# Mutating a minibinder against a Labilithrix thioredoxin domain-containing protein

The target was a thioredoxin domain-containing protein from Labilithrix.

Target sequence: MAGVPALIGLLACNGTKPSITQDAPATAPVVSQARAAAVDGGHPEPIRVLVASEDTDLLSLIRTERLRARGEGRTLVVYAGASWCDPCRRFKEEVHSGRLDASLSRITLLVFDADRDTDRLASAGYGFRFIPFVALPGVDGHPLETEEARGKGSEAGLALVATLERWQNQSSRPR

Starting binder: MKLTFAQVNKVRNLAYLAFDDDGTFKEFEAVLDRLGADPNVTADQLRELRAFVRRTEGDEGIKQLAIDALTELIAQAEQ

Computed backbone of the complex, before any changes:
Amino acid sequence: MAGVPALIGLLACNGTKPSITQDAPATAPVVSQARAAAVDGGHPEPIRVLVASEDTDLLSLIRTERLRARGEGRTLVVYAGASWCDPCRRFKEEVHSGRLDASLSRITLLVFDADRDTDRLASAGYGFRFIPFVALPGVDGHPLETEEARGKGSEAGLALVATLERWQNQSSRPR
Amino acid sequence: MKLTFAQVNKVRNLAYLAFDDDGTFKEFEAVLDRLGADPNVTADQLRELRAFVRRTEGDEGIKQLAIDALTELIAQAEQ
């Protein structure tokens, strides 16, 4: 019995989803414009972070910020995490460090707190079992796609970067 | 006591991050999900989950966070 160790291959193979465009850490125009433009052209635009308010109806907030992000040439992503979640903390550190700016320059992250917001997120269709959680909202504010990081190490949340890159690069998605 | 979705998810994620063995986590999660569906969870049922965390091998710091979360829920159930 040629036992391929299916145990190791399943999740690792699934981690190589087509969202990995191995050559697209930056768009092709970045190289030529950075060379031409200059002095500050080596600083990609920061990933934009918005902290969700409790005071606003959740779907109205998501619809409003989605529309605003589109007007800025950005993709709004709903994020849920918590301070007690090591993969969430590490992902947040990477976001704030600027290390994701080259990869995620067109993302606006709308940040929800799992301790505060999990129940109202679930009521709006943003149910999740594991954090960190990300979702791509549609025009009506309901999720089109969702993703939860899986893995136990503090770096497990960094798997979401590929998902965010894919959503950012789906600029032809009208939903 | 009825557990909120947020309370169940916090315990789920802390146990997931803490436990070394995925099979043990799935066993814990099955119990937790059954309690999450129960409108009348008792303090004793929550103590059984806390005991499960205590005896399970894993990251001791994260286990303590799960123990603390369950301890708070036990106190609520005894109100």

Nothing was measured at the bench; every structure and every effect on binding was a model's prediction.

## Mutant 1: L14R and D33E

For binding the target, L14R with D33E was predicted to be detrimental, so the starting design remained the running best. On binder helix 1, R14 lay against target W84 as leucine had, and added a salt bridge to target D115. Binder K10 lost its contacts with both, and binder N9 lost its hydrogen bond to the target F128 backbone. On helix 2, E33 kept aspartate's salt bridge to target R129. Arginine may have displaced K10, although neither mutation was tested alone.

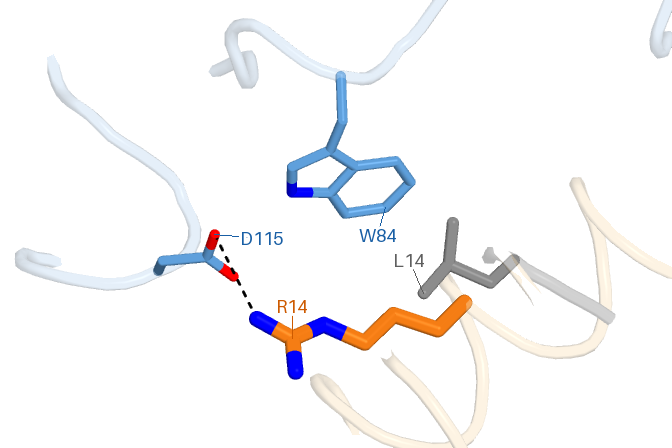
L14R beside target W84 and D115, with the old side chain in gray, the new one in orange and target residues in blue. These views use one predicted model apiece and draw its polar contacts as dashes; the description keeps to bonds found in a majority of the models.

## Mutant 2: L14A and D22S

Predicted binding worsened with L14A and D22S, and both were dropped. A14 only grazed target W84, where leucine had rested, and on binder helix 2 the salt bridge from D22 to target K152 gave way to a faint touch from serine. Binder L17 and L65 picked up contacts with W84, apparently too little to make up for the shortened side chains.

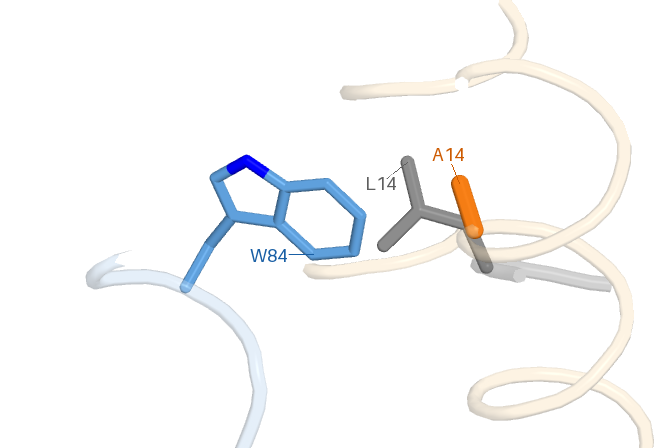
L14A beside target W84.

## Mutant 3: R34K

With R34K, the binder ranked alongside the running best in predicted binding, and R34 was retained. Neither arginine nor lysine made a lasting target contact from this position on binder helix 3. The swap also preserved the positive charge, so it probably changed little that the target could sense.

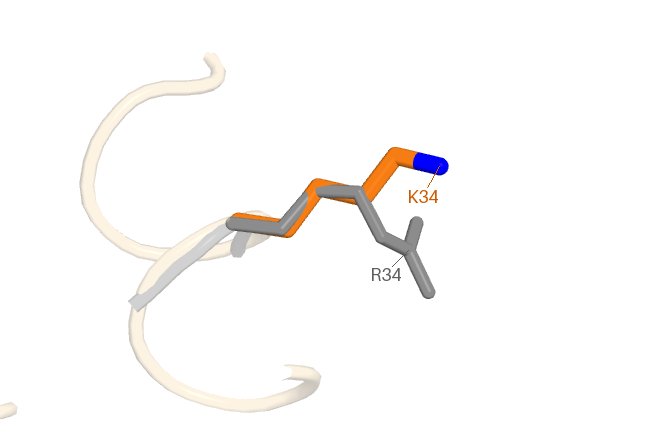
R34K, with no target residue near enough to be drawn.

## Mutant 4: L17Q and R54E

Predicted affinity improved after L17Q and R54E, and this mutant became the running best. On binder helix 1, Q17 kept leucine's contact with target P87, reached target K152 and hydrogen-bonded to the backbone of target G151 and G153. An amide suits such a loop, where glycines leave the backbone accessible. Elsewhere, binder A6 lost touch with target T118, and binder K10 lost its salt bridge to target D115.

Position 54, on binder helix 3, had no persistent target contact before or after. The contacts therefore suggested Q17 as the source of the gain, but no mutant separated the pair.

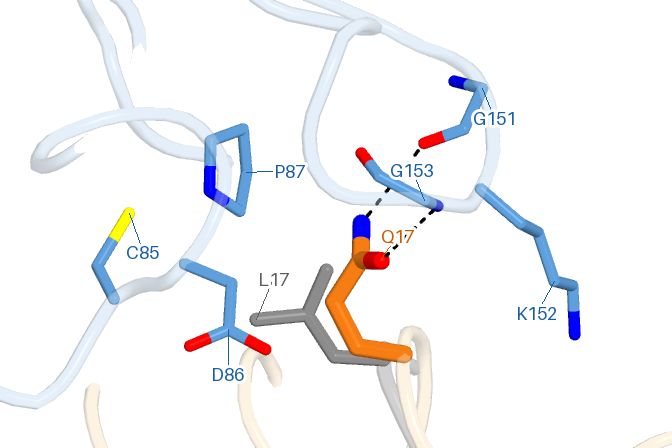
L17Q among target P87, G151, K152 and G153.

## Mutant 5: N13Y

As far as computed binding went, N13Y was strongly detrimental and was discarded. N13, on binder helix 1, had nestled among target W84, F130 and I131 while hydrogen-bonding to the backbone of R129 and I131. Tyrosine reached target C85 and kept the I131 bond, but lost the one to R129. Binder Y16 also lost its hold on target G151, and binder Q17 left target P87. The large ring seemed to cost a backbone bond and unsettle its neighbours.

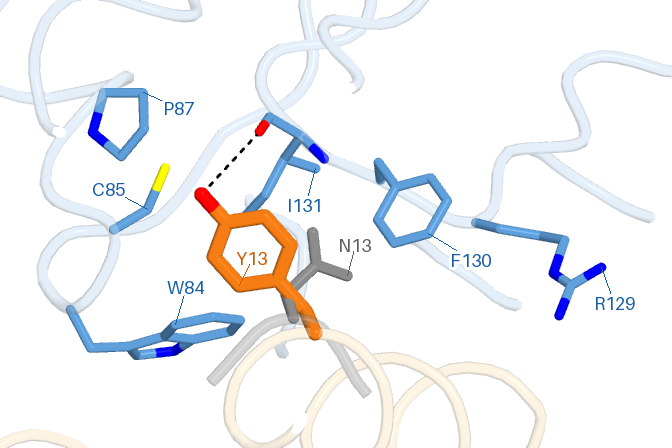
N13Y among target W84, C85, R129, F130 and I131.

## Mutant 6: R12S

Modelled binding weakened with R12S, so arginine stayed. From binder helix 1, R12 had stretched along target R129 and F130 and hydrogen-bonded to the R129 backbone. Serine made no stable target contact, and binder N13 lost its packing against target I131. Removing a positive charge near R129 might have eased repulsion, but the long side chain's contacts were apparently worth more.

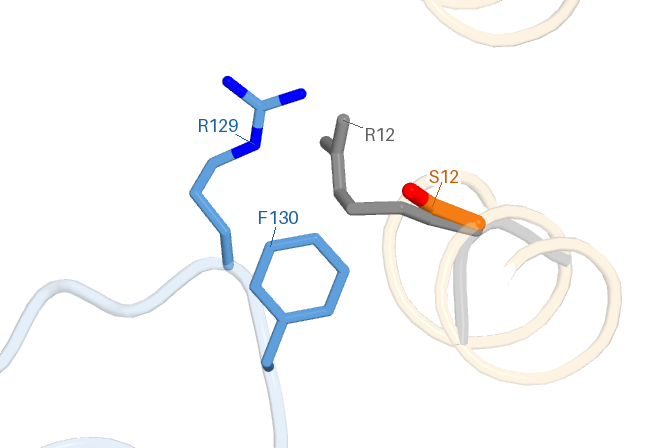
R12S beside target R129 and F130.

## Mutant 7: K10A and L14R

With K10A and L14R, the binder was predicted to rank far below the running best, and neither was kept. A10 gave up lysine's contact with target W84, while R14 stayed against that ring and formed a salt bridge to target D115. Further along binder helix 1, Y16 lost its backbone hydrogen bond to target K152, and Q17 lost its bonds to target G151 and G153. A disturbance around W84 may thus have spread to the other side of the site, though neither mutation could be blamed alone.

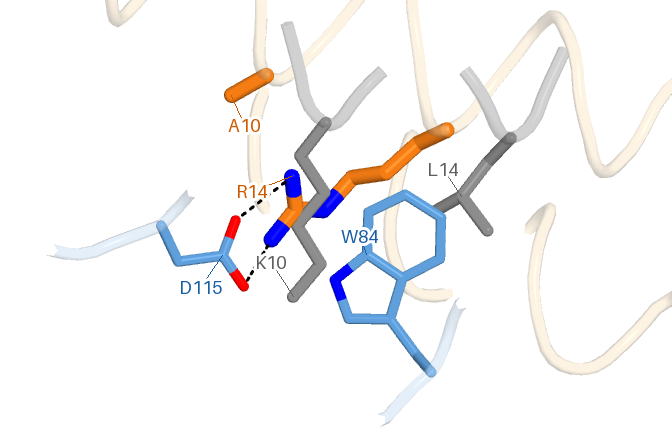
L14R and K10A beside target W84 and D115.

## Mutant 8: E29Q

Computed affinity was essentially unchanged after E29Q, and the running best kept E29. On binder helix 2, the salt bridge to target R129 became a hydrogen bond from the neutral amide. Binder D33 still paired with that arginine, which may explain why the charge at position 29 was dispensable.

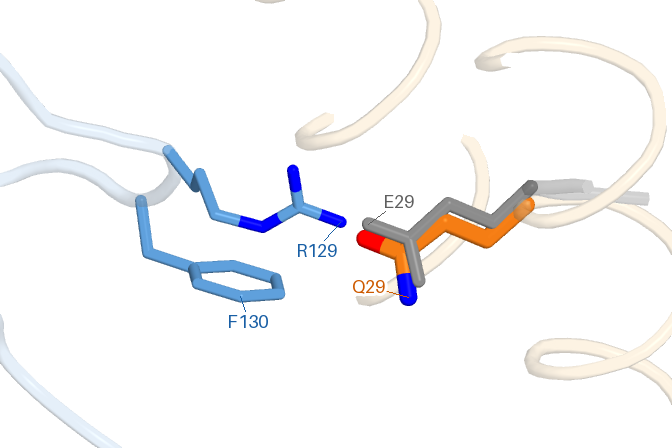
E29Q beside target R129 and F130.

## Mutant 9: K10R

For binding the target, K10R was predicted to be neutral, and it was not carried forward. Arginine leaned on target W84 just as lysine had. Both offer a long aliphatic stem and a positive tip, a combination that generally suits a tryptophan ring, so they plausibly did the same job here.

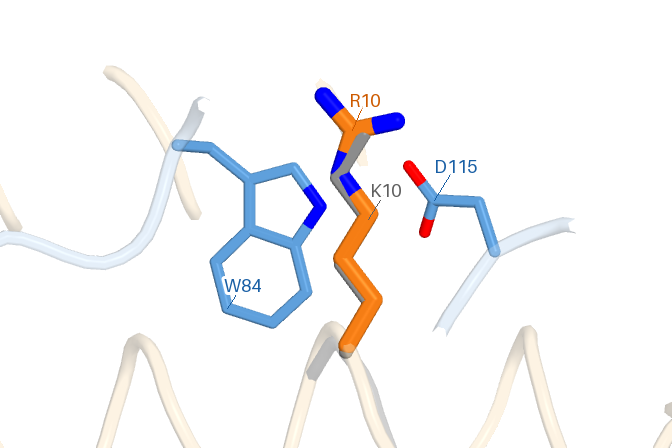
K10R beside target W84 and D115.

## Mutant 10: A6I and N13L

Predicted binding worsened sharply with A6I and N13L, and the pair was dropped. A6, early in binder helix 1, had touched target D115 and hydrogen-bonded through its backbone to target D119. The mutant could not be placed reliably on the target, so no new contacts were available to explain the result. Leucine cannot make asparagine's side-chain hydrogen bonds, and isoleucine needs more room than alanine; either could have mattered.

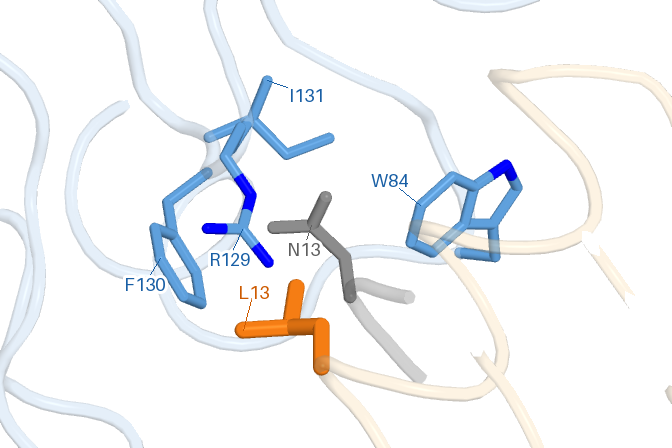
N13L with target W84, R129, F130 and I131.

## Mutant 11: K10L and F19I

With K10L and F19I, the binder fell far below the running best in predicted binding, and both were set aside. L10 still rested on target W84, and I19, in the binder loop after helix 1, kept the backbone hydrogen bond to target K152. Binder Q17, however, lost its bonds to target G151 and G153. Contacts at the mutated positions did not explain the drop, which may have been indirect.

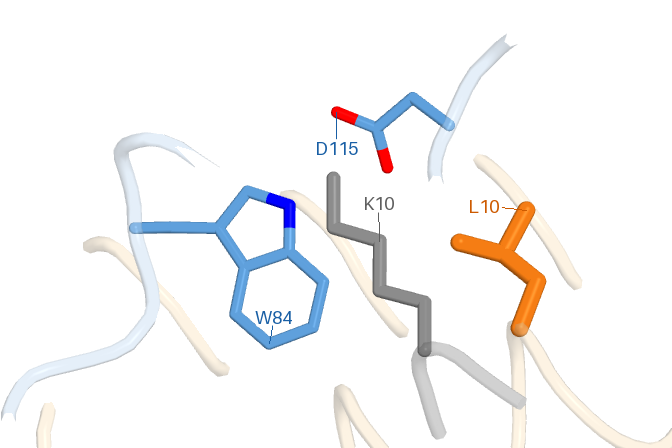
K10L beside target W84 and D115.

## Mutant 12: A6Q and N13F

Expected affinity was reduced after A6Q and N13F, leaving the running best in place. Q6 kept the backbone bond to target D119, adding a hydrogen bond to target D115 and contact with T118. F13 spread onto target C85 and P87 but lost asparagine's bonds to the R129 and I131 backbone, and binder Y16 lost its backbone bond to target K152. The broader contact apparently failed to repay the missing hydrogen bonds.

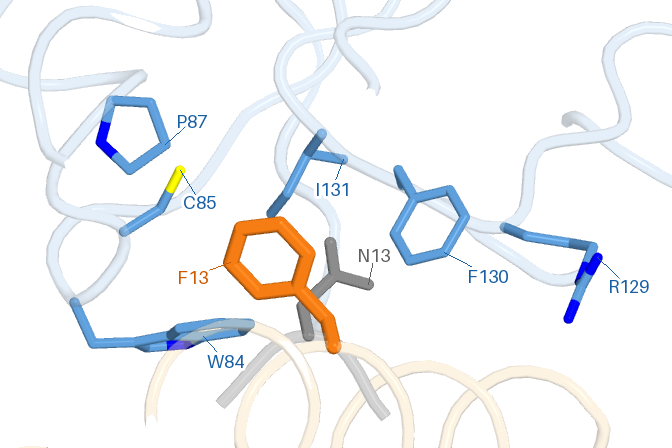
N13F among target W84, C85, P87, R129, F130 and I131.

## Mutant 13: N13I and E29Q

As far as modelled binding went, N13I with E29Q was detrimental and was not kept. I13 fitted among target W84, R129, F130 and I131 without asparagine's hydrogen bonds to the backbone. Q29 again replaced the salt bridge to target R129 with a hydrogen bond. Because E29Q alone had been neutral, N13I was the likely cause, probably through those lost backbone bonds.

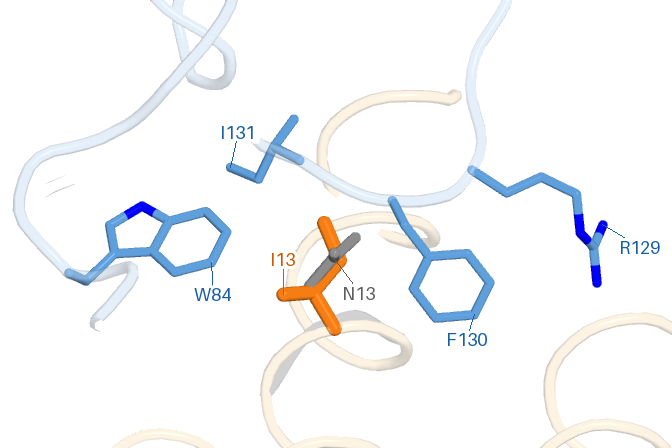
N13I among target W84, R129, F130 and I131.

## Mutant 14: K10N

Computed binding became much worse with K10N, so lysine stayed. The shorter asparagine hydrogen-bonded to target D115 but no longer lay against target W84, and binder Q17 lost its bond to target G153. Since the leucine mutant had touched W84 and still fared badly, length and positive charge together seemed the best account of position 10, although that mutant also carried F19I.

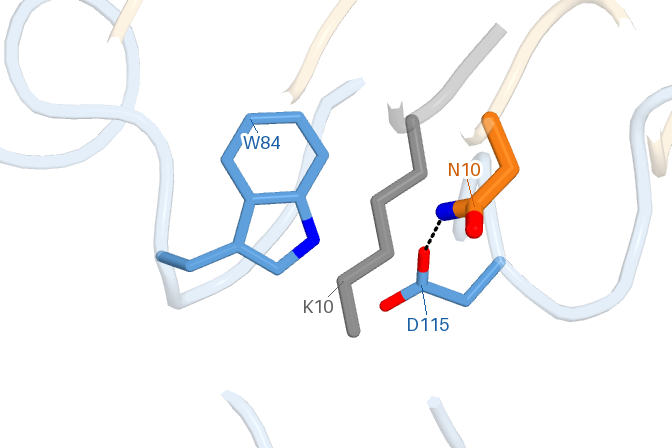
K10N beside target W84 and D115.

## Mutant 15: R12K and F19M

With R12K and F19M, the binder was predicted to rank below the running best, and neither was adopted. K12 kept a positive charge near target R129 but lost arginine's packing against R129 and F130 and its hydrogen bond to the R129 backbone. M19 preserved the backbone bond to target K152, while the binder as a whole shifted on the target. The losses resembled those of R12S, though F19M may have contributed.

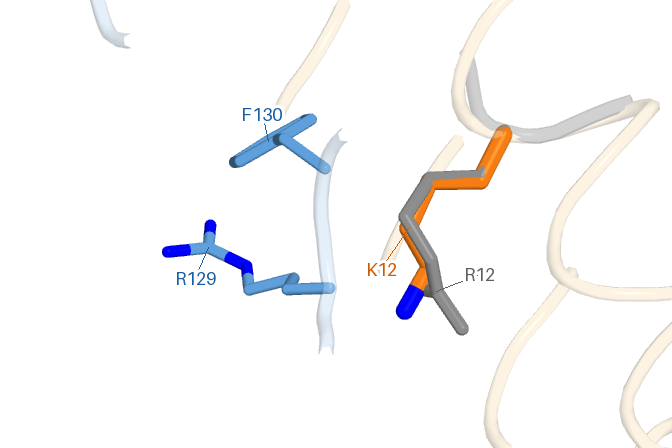
R12K beside target R129 and F130.

## Mutant 16: F5L

Predicted affinity improved after F5L, which joined the running best. Near the start of binder helix 1, phenylalanine had rested against D119 and A122 on a target helix. Leucine settled against target T118 instead and kept the backbone hydrogen bond to D119. Binder A6 regained target T118 and binder N9 reached target R129, while binder N13 lost its packing against target I131. The smaller side chain may have let this end of the helix seat more comfortably.

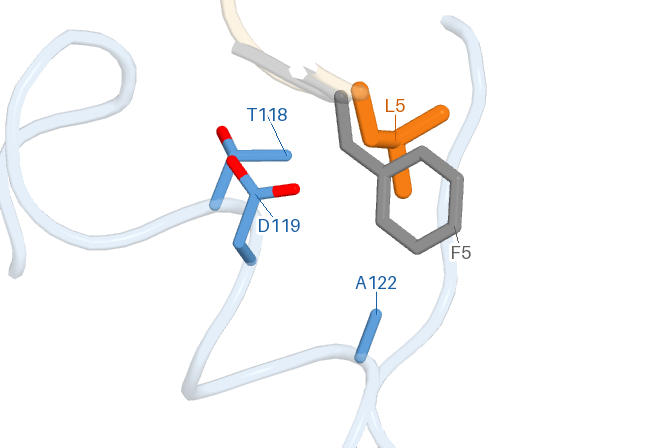
F5L beside target T118, D119 and A122.

## The final design: F5L, L17Q and R54E

The best design overall carried F5L, L17Q and R54E. It ranked far above the start in predicted binding, and its interface was modelled with confidence.

Final binder: MKLTLAQVNKVRNLAYQAFDDDGTFKEFEAVLDRLGADPNVTADQLRELRAFVERTEGDEGIKQLAIDALTELIAQAEQ

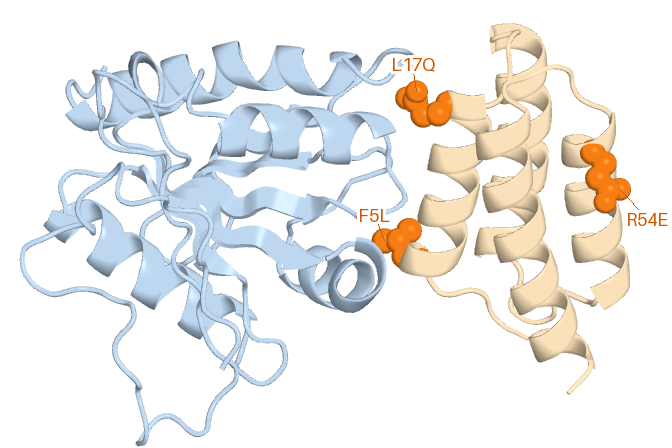
The whole final complex, with the target in pale blue, the binder in pale orange and the side chains changed by F5L, L17Q and R54E as orange spheres.

## What this target wanted from a binder

The predictions favored a helix that covered target W84 and F130 while hydrogen-bonding to the backbone of the target's loops. On the binder, that meant asparagine at 13 for target R129 and I131, arginine at 12 along R129 and F130, and probably glutamine at 17 for G151 and G153. Against target W84, they favored lysine or arginine at 10 and leucine at 14, although L14 was only changed in pairs. Leucine was preferred to phenylalanine at 5.

Binder N9, Y16 and F25 also carried contacts but were never varied. Acidic residues on binder helix 2 met the target's positive charges, D22 with K152 and E29 and D33 with R129, and glutamine was tolerated at 29.

The predictions disfavored aromatic or aliphatic replacements at 13, shorter side chains at 12 and uncharged ones at 10. New polar contacts with target D115 never came with a gain, and each of those mutants lost hydrogen bonds to the target's loops.